Researcher: The target is a thioredoxin domain-containing protein from Pseudomonadota: MQFGSLHQTAPNLRVQNWIDANGTPLDTPLKLSDLGEGYKIIYNFQHWCPGCHSRGFPTLRILHNALKDKGFGFAVIQTVFEDEDVNTFDKLRVNQEEYGLKIPFGHDVRLEGEDYPTFMQDYRTAGTPWFTVIDPDGKVVFADFRLDAKRFIEALGAEDVKLETA

The starting minibinder is: MKRYRIRLIPNEENLSPKQRRRFRSLELILDDVTPEELEEALRYLRKFFVDEGKVKEGIVEELD

Here is the predicted structure of the unmutated complex.
């Protein structure tokens, strides 16, 4: 069985509860189009996930610092599939502040009658930490537990040089 | 840049049976990190797990 939705059209978001970049609850759920028309990076975590803090958020910070001014949209989703009494909505702002990420954070739970959080089910993620990259055409071009931020940024730098010489 | 293994020793009296099982098998591997990146990861783990009573300590081992 293959996890992730690589090479498929990115499913619409069904995550219902969000805070904006400043920690203010959104009145309406975030849509993919709200992240702009370029590349989009979506990171999944749970507060009670040690790997999310040791590897996931540090990776995301590197990506965000390098790419936020290059047309990339960013969102974080807490995909709550375990420890629901710890992985609560208030942990969105706690982590947003701690890691200094002025980007939207969503809280994703199972909907009634469904077995998994909506993003986990629709994007077929395998757990946390998880990274999804969506290209400007709306296709998922990366889906995995590990994204090598430095190599990813380096590859984009090589594209920039190629465009300059054309 | 270096590779490290971090093992988190659970404070089992503060954990549910399911949580205890998860921590007993947990290994955190950091690949190709600078000393500053390692220290940052340890600071977040301390803040969210050790300081909140879920973990007694972390054991850090440099790997070849």
């Amino acid at each position: 069985m293959q996890f992730g939705s690589l090479h498929q059209t990115a499913p619409n978001l069904r995550v219902q509860n969000w805070i904006d970049a400043n920690g203010t609850p959104l009145d309406t759920p975030l849509k993919l189009s709200d992240l702009g028309e370029g590349y989009k990076i979506i990171y999944n975590f749970q507060h009670w996930c040690p790997g999310c803090h040791s590897r996931g958020f540090p990776t995301l910070r590197i990506l965000h610092n390098a790419l936020k001014d290059k047309g990339f949209g960013f969102a974080v989703i807490q995909t709550v599939f375990e420890d629901e009494d710890v992985n609560t909505f208030d942990k969105l702002r706690v982590n947003q502040e701690e890691y200094g990420l002025k980007i939207p954070f969503g809280h994703d739970v199972r909907l009634e009658g469904e077995d998994y959080p909506t993003f986990m089910q629709d994007y077929r993620t395998a757990g946390t930490p998880w990274f999804t990259v969506i290209d400007p055409d709306g296709k998922v071009v990366f889906a995995d537990f590990r994204l090598d931020a430095k190599r990813f940024i380096e590859a984009l730098g090589a594209e920039d040089v190629k465009l300059e010489t054309a | 840049m270096k590779r490290y293994r971090i093992r988190l020793i659970p404070n089992e009296e503060n954990l549910s049976p399911k949580q205890r099982r998860r921590f007993r098998s947990l290994e955190l591997i950091l690949d190709d990190v600078t000393p500053e990146e390692l220290e940052e990861a340890l600071r977040y783990l301390r803040k969210f797990f050790v300081d909140e009573g879920k973990v007694k300590e972390g054991i850090v081992e440099e790997l070849d």

Modeller: All the structures and binding effects here are predicted by computation, and none is measured.

Researcher: The first trial swaps binder Leu8 to Glu, in the first strand, where leucine rests against target Pro50. Would it bind better or worse?

Modeller: Worse, by prediction. Glutamate still reaches Pro50, but a charge probably sits poorly against that nonpolar ring. The starting sequence remains the working design.

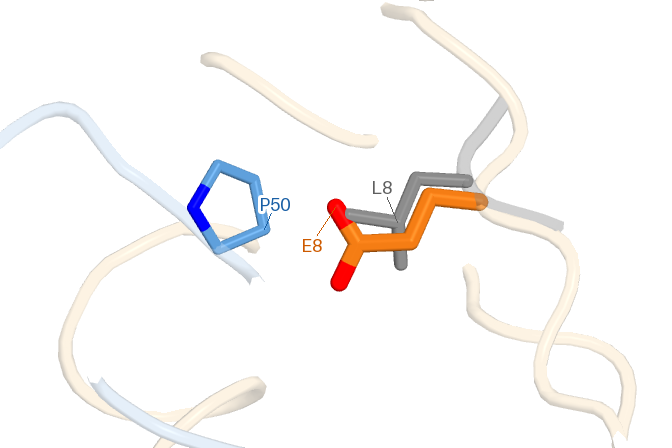
Binder Leu8 to Glu beside target Pro50, with the old side chain gray, the new one orange and target residues blue. These views use one predicted model apiece and draw its polar contacts as dashes; the text counts only contacts that most of the models share.

Researcher: Binder Thr34, in a loop, has no lasting target contact. Does Thr34 to Ser leave binding increased, decreased or unchanged?

Modeller: Essentially unchanged in the prediction. Serine makes no lasting contact either, which may explain the indifference. The swap is not kept.

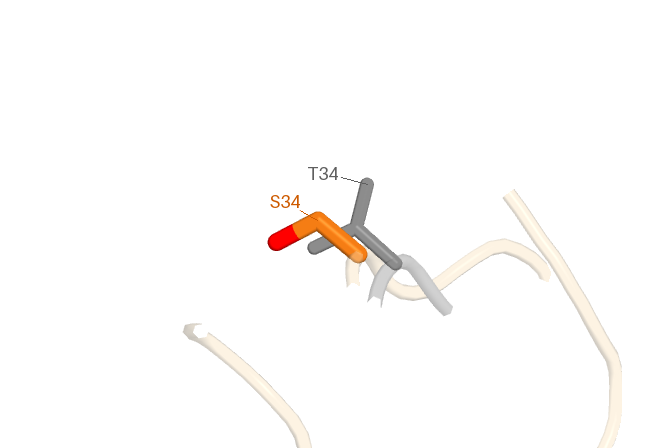
Binder Thr34 to Ser, with no target residue close enough to draw.

Researcher: Next come Arg43 to Phe and Phe48 to Met, in the binder's second helix. Arg43 has no stable partner, while Phe48 nestles among target His47, His53, Val94, Glu98 and Tyr99. How does predicted affinity change?

Modeller: It falls sharply, and no reliable bound arrangement emerges. Losing the ring from that pocket is the likely cause, though this trial cannot separate the swaps. Both are dropped.

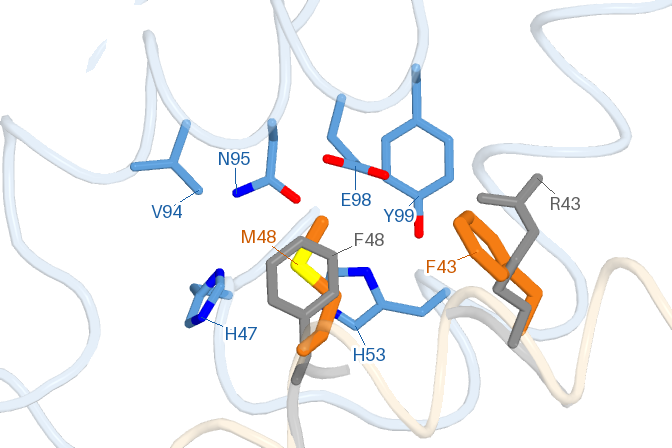
Binder Arg43 to Phe and Phe48 to Met, with target His47, His53, Val94, Glu98 and Tyr99.

Researcher: Neighbouring binder Phe49 touches target Trp48, Cys49, Pro50 and His53. Does Phe49 to Gly improve binding?

Modeller: No, predicted binding is far worse, and the binder cannot be placed with confidence. Glycine removes the nonpolar side chain and may also loosen the helix.

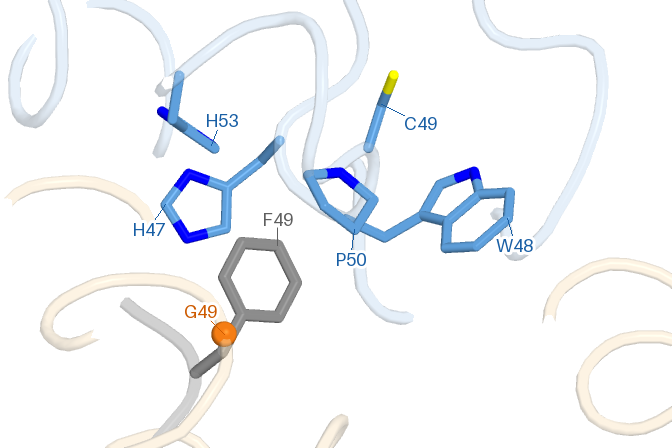
Binder Phe49 to Gly, with target Trp48, Cys49, Pro50 and His53.

Researcher: Gln19, in the binder's first helix, touches target Trp48 and hydrogen-bonds to target Asp83. Is binding better or worse after Gln19 to Asn?

Modeller: Neither, it is expected to be similar. The shorter amide only grazes both residues, suggesting that those contacts contribute little. Gln19 stays.

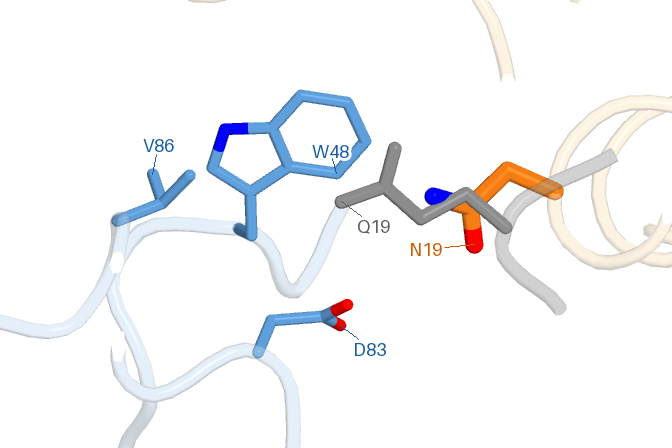
Binder Gln19 to Asn, with target Trp48, Asp83 and Val86.

Researcher: Now pair Gln19 to Asn with Leu8 to Ile, at the binder's strand position touching target Pro50. How would you classify the effect?

Modeller: Predicted binding is greatly decreased, with no dependable placement. Since Asn19 alone is tolerated, suspicion falls on isoleucine or the combination. Branching nearer the backbone may fit poorly here.

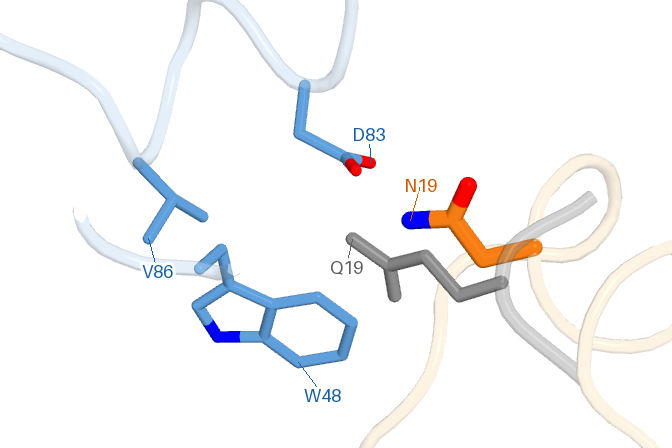
Binder Gln19 to Asn, with the variant laid onto the earlier design's pose near target Trp48, Asp83 and Val86.

Researcher: Leu28, in the binder's second strand, also meets target Pro50. What does Leu28 to Pro do to predicted affinity?

Modeller: It falls. The new proline still meets Pro50, but binder Met1 loses target Lys150 and binder Gln19 loses target Asp83. Lacking a backbone amide hydrogen, proline may distort the strand and shift distant contacts.

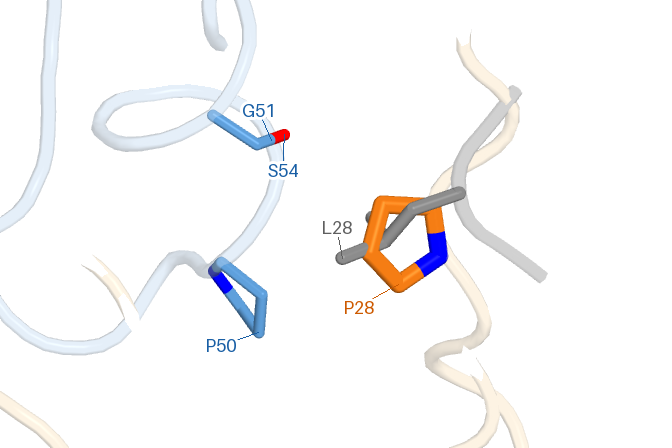
Binder Leu28 to Pro, with target Pro50, Gly51 and Ser54.

Researcher: Phe23, in the binder's first helix, lies against target Trp48 and Pro50. Does Phe23 to Thr improve binding?

Modeller: No, it weakens modelled binding. Threonine keeps Trp48 but loses Pro50, and is probably too small and polar to cover this patch.

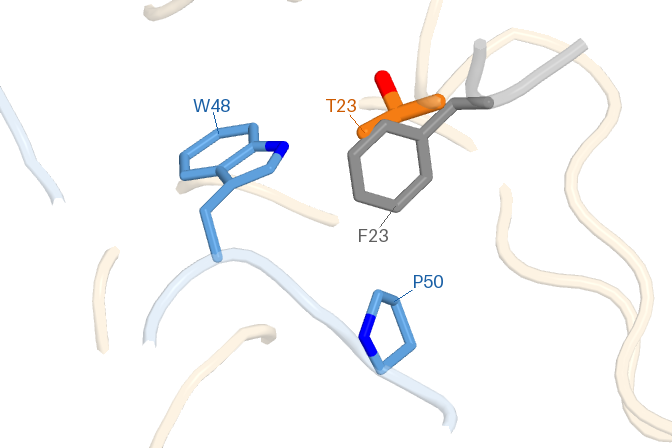
Binder Phe23 to Thr, with target Trp48 and Pro50.

Researcher: Lys54, in a binder loop, leans on target Trp48. Would binding be better or worse after Lys54 to Ala?

Modeller: Far better, the prediction says, and this becomes the working design. Alanine only brushes Trp48, and binder Phe23 loses target Pro50, so the contacts don't explain the gain. Perhaps a long, charged side chain is costly to hold there.

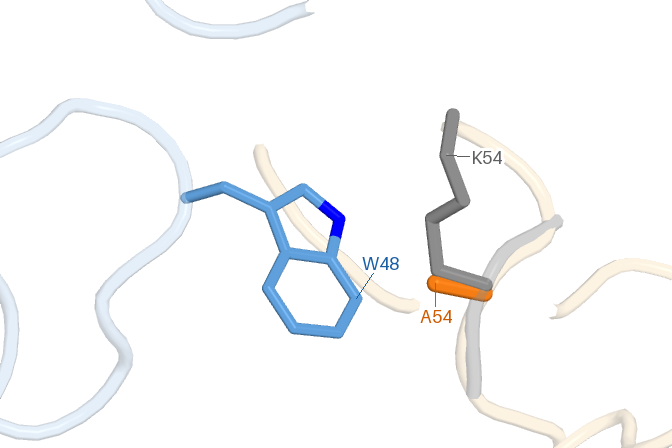
Binder Lys54 to Ala, with target Trp48.

Researcher: Classify the effect of binder Phe48 to Gln, replacing the ring held among target His47, His53, Val94, Glu98 and Tyr99.

Modeller: Computed binding is greatly decreased, and the bound position becomes uncertain. This swap isolates Phe48, and suggests that a flexible polar amide cannot replace its broad aromatic surface.

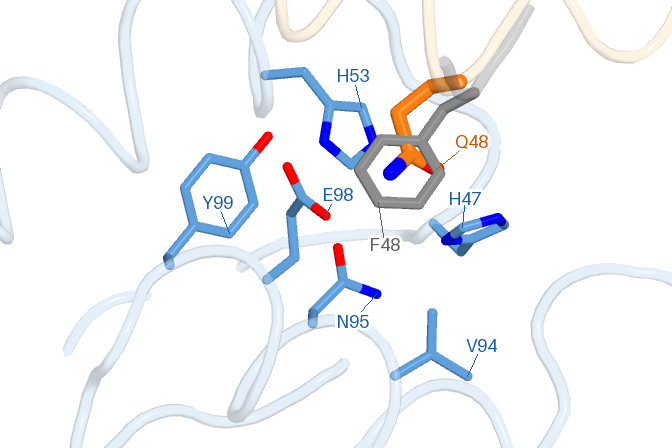
Binder Phe48 to Gln, with target His47, His53, Val94, Glu98 and Tyr99.

Researcher: Ile29, in the binder's second strand, just skims target Arg55. Describe the change in predicted affinity with Ile29 to Phe.

Modeller: It falls. Phenylalanine skims target Arg146 instead, while binder Phe23 regains target Pro50 and binder Ala54 settles against target Trp48. These contacts offer no clear reason for the loss.

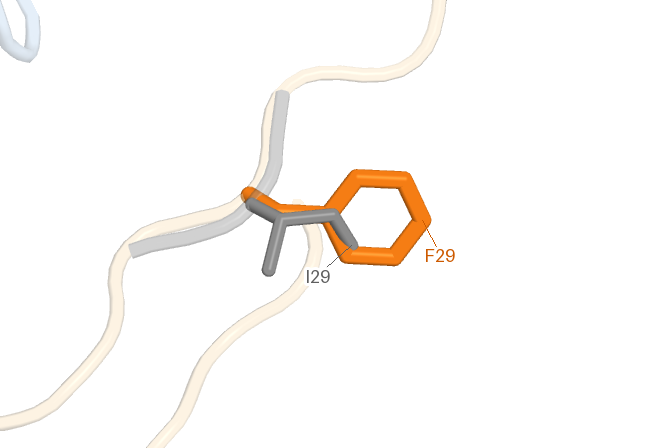
Binder Ile29 to Phe, with no target residue near enough to show.

Researcher: In the working design, Phe23 touches target Trp48. Does Phe23 to Tyr improve binding?

Modeller: No, predicted binding worsens. Tyrosine keeps that contact and binder Glu52 gains a hydrogen bond to target His47, but binder Arg22 leaves target Trp48. As with threonine, a hydroxyl may be unwelcome here.

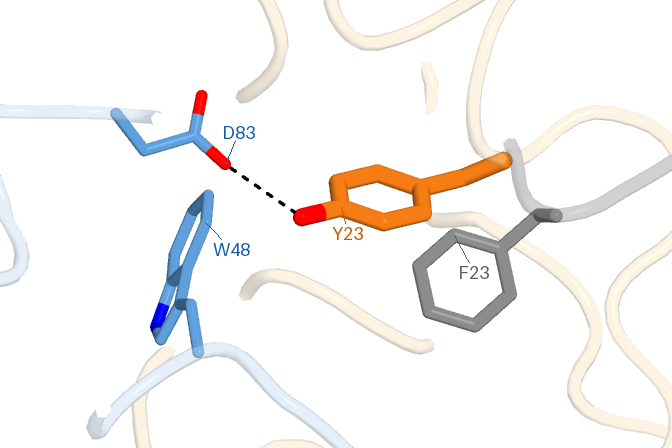
Binder Phe23 to Tyr, with target Trp48 and Asp83.

Researcher: Take Arg46 to Lys with Phe49 to Leu, in the binder's second helix. Arg46 has no lasting contact, while Phe49 meets target Trp48, Cys49, Pro50 and His53. Better or worse?

Modeller: Better, as modelled, and both join the working design. Lys46 has no stable partner, and Leu49 keeps target Trp48 and Pro50. Hydrogen bonds appear from binder Phe48 to target Trp48, involving the backbone, and from binder Glu52 to target His47. The smaller leucine may let its neighbours settle, though this trial isolates neither swap.

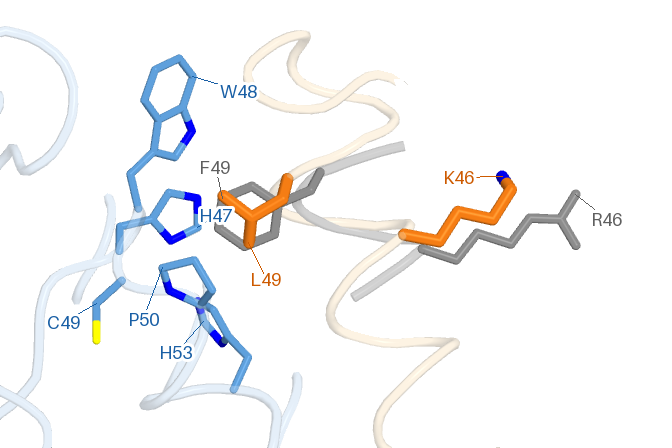
Binder Arg46 to Lys and Phe49 to Leu, with target His47, Trp48, Cys49, Pro50 and His53.

Researcher: Binder Arg43 still has no firm target contact. Is binding increased, decreased or unchanged by Arg43 to Tyr?

Modeller: About unchanged, by prediction. Tyrosine adds a hydrogen bond to target Glu98, which may merely replace bonds to water. Arg43 stays.

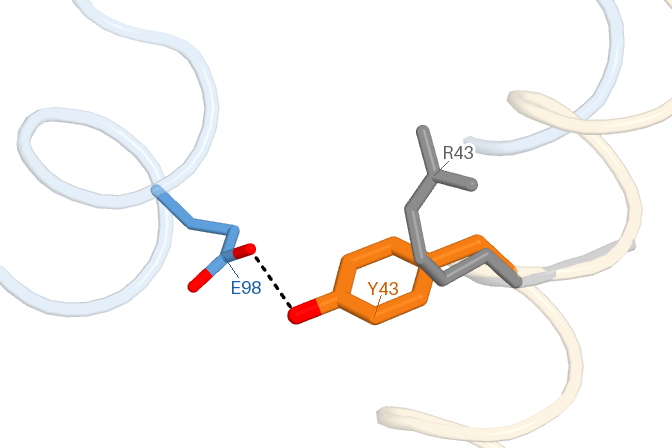
Binder Arg43 to Tyr, with target Glu98.

Researcher: Arg20, in the binder's first helix, also lacks a stable target partner. How does predicted affinity respond to Arg20 to Val?

Modeller: It rises, and Val20 enters the working design. Valine makes no lasting contact either, so the interface doesn't explain it. Less repulsion within this positively charged helix is one possibility.

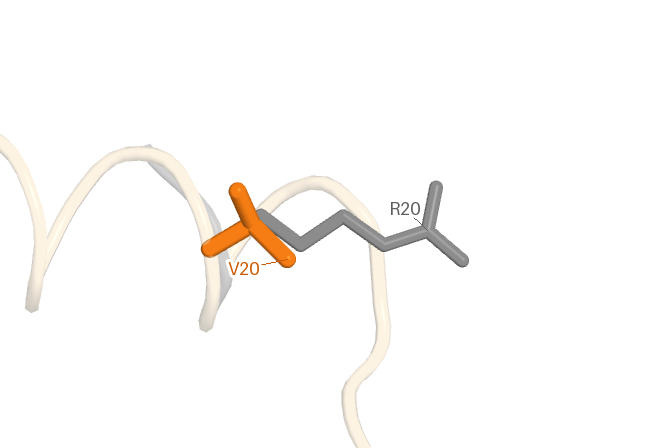
Binder Arg20 to Val, with no target residue within drawing distance.

Researcher: Binder Ile29 now grazes target Arg55 and Arg146. Does Ile29 to Phe improve binding in this working design?

Modeller: No, it is predicted to be roughly neutral, and is not kept. Phenylalanine grazes the same residues. Its earlier cost apparently depends on the surrounding sequence.

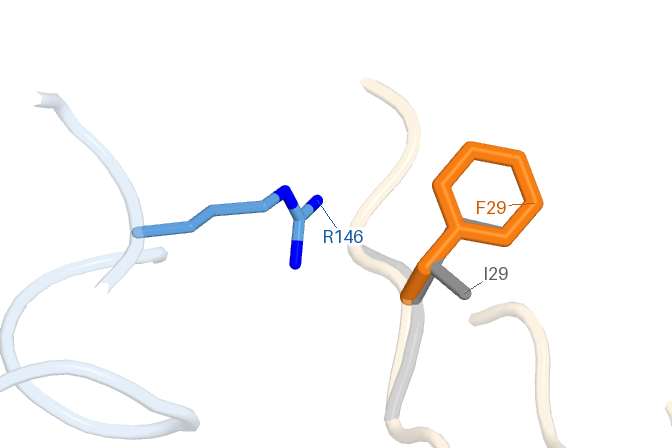
Binder Ile29 to Phe, with target Arg146.

Researcher: Consider binder Leu49 to Phe with Gly58 to Leu. Leu49 touches target Trp48 and Pro50, while Gly58, in the third strand, has no persistent contact. Better or worse?

Modeller: Worse, in the prediction. Phe49 adds target His53 and Leu58 finds no steady partner, but the hydrogen bonds from binder Phe48 to target Trp48 and binder Glu52 to target His47 vanish. That fits leucine suiting position 49, although Leu58 could also disturb the fold.

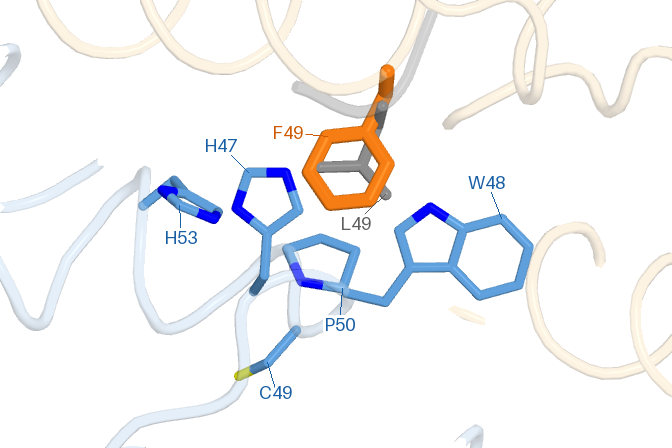
Binder Leu49 to Phe, with target His47, Trp48, Cys49, Pro50 and His53.

Researcher: Which design comes out best overall?

Modeller: The one carrying Lys54 to Ala, Arg46 to Lys, Phe49 to Leu and Arg20 to Val. It has a confidently modelled interface and is predicted to bind far better than the start: MKRYRIRLIPNEENLSPKQVRRFRSLELILDDVTPEELEEALRYLKKFLVDEGAVKEGIVEELD

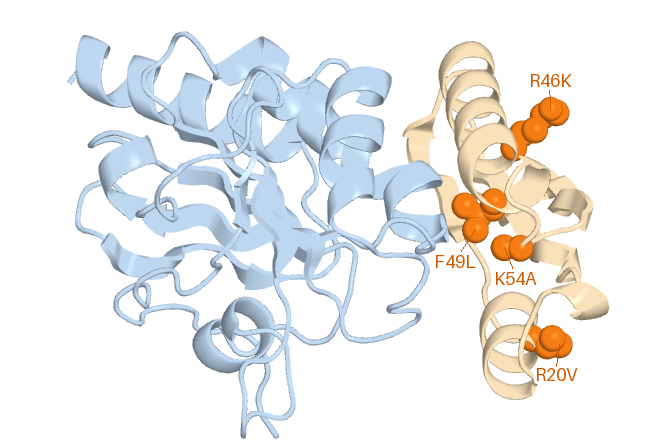
The whole final complex, with the target pale blue, the binder pale orange and side chains that differ from the start as orange spheres.

Researcher: What does this target want from a binder?

Modeller: The predictions favor phenylalanine at binder position 48, seated among target His47, His53, Val94, Glu98 and Tyr99. They also favor nonpolar cover over target Pro50 from binder Leu8, Phe23, Leu28 and position 49, where leucine does best alongside Lys46. Alanine is preferred to lysine at binder position 54, beside target Trp48, and valine to arginine at binder position 20.

Around that core, modelled salt bridges join binder Arg22 to target Glu82 and Asp83, binder Glu40 to target Arg61, and binder Lys47 to target Glu98, though no swap tests them. The predictions argue against charges or hydroxyls facing the target's Trp48 and Pro50 from binder positions 8 and 23, and against proline at binder position 28, glycine at 49 or losing the ring at 48.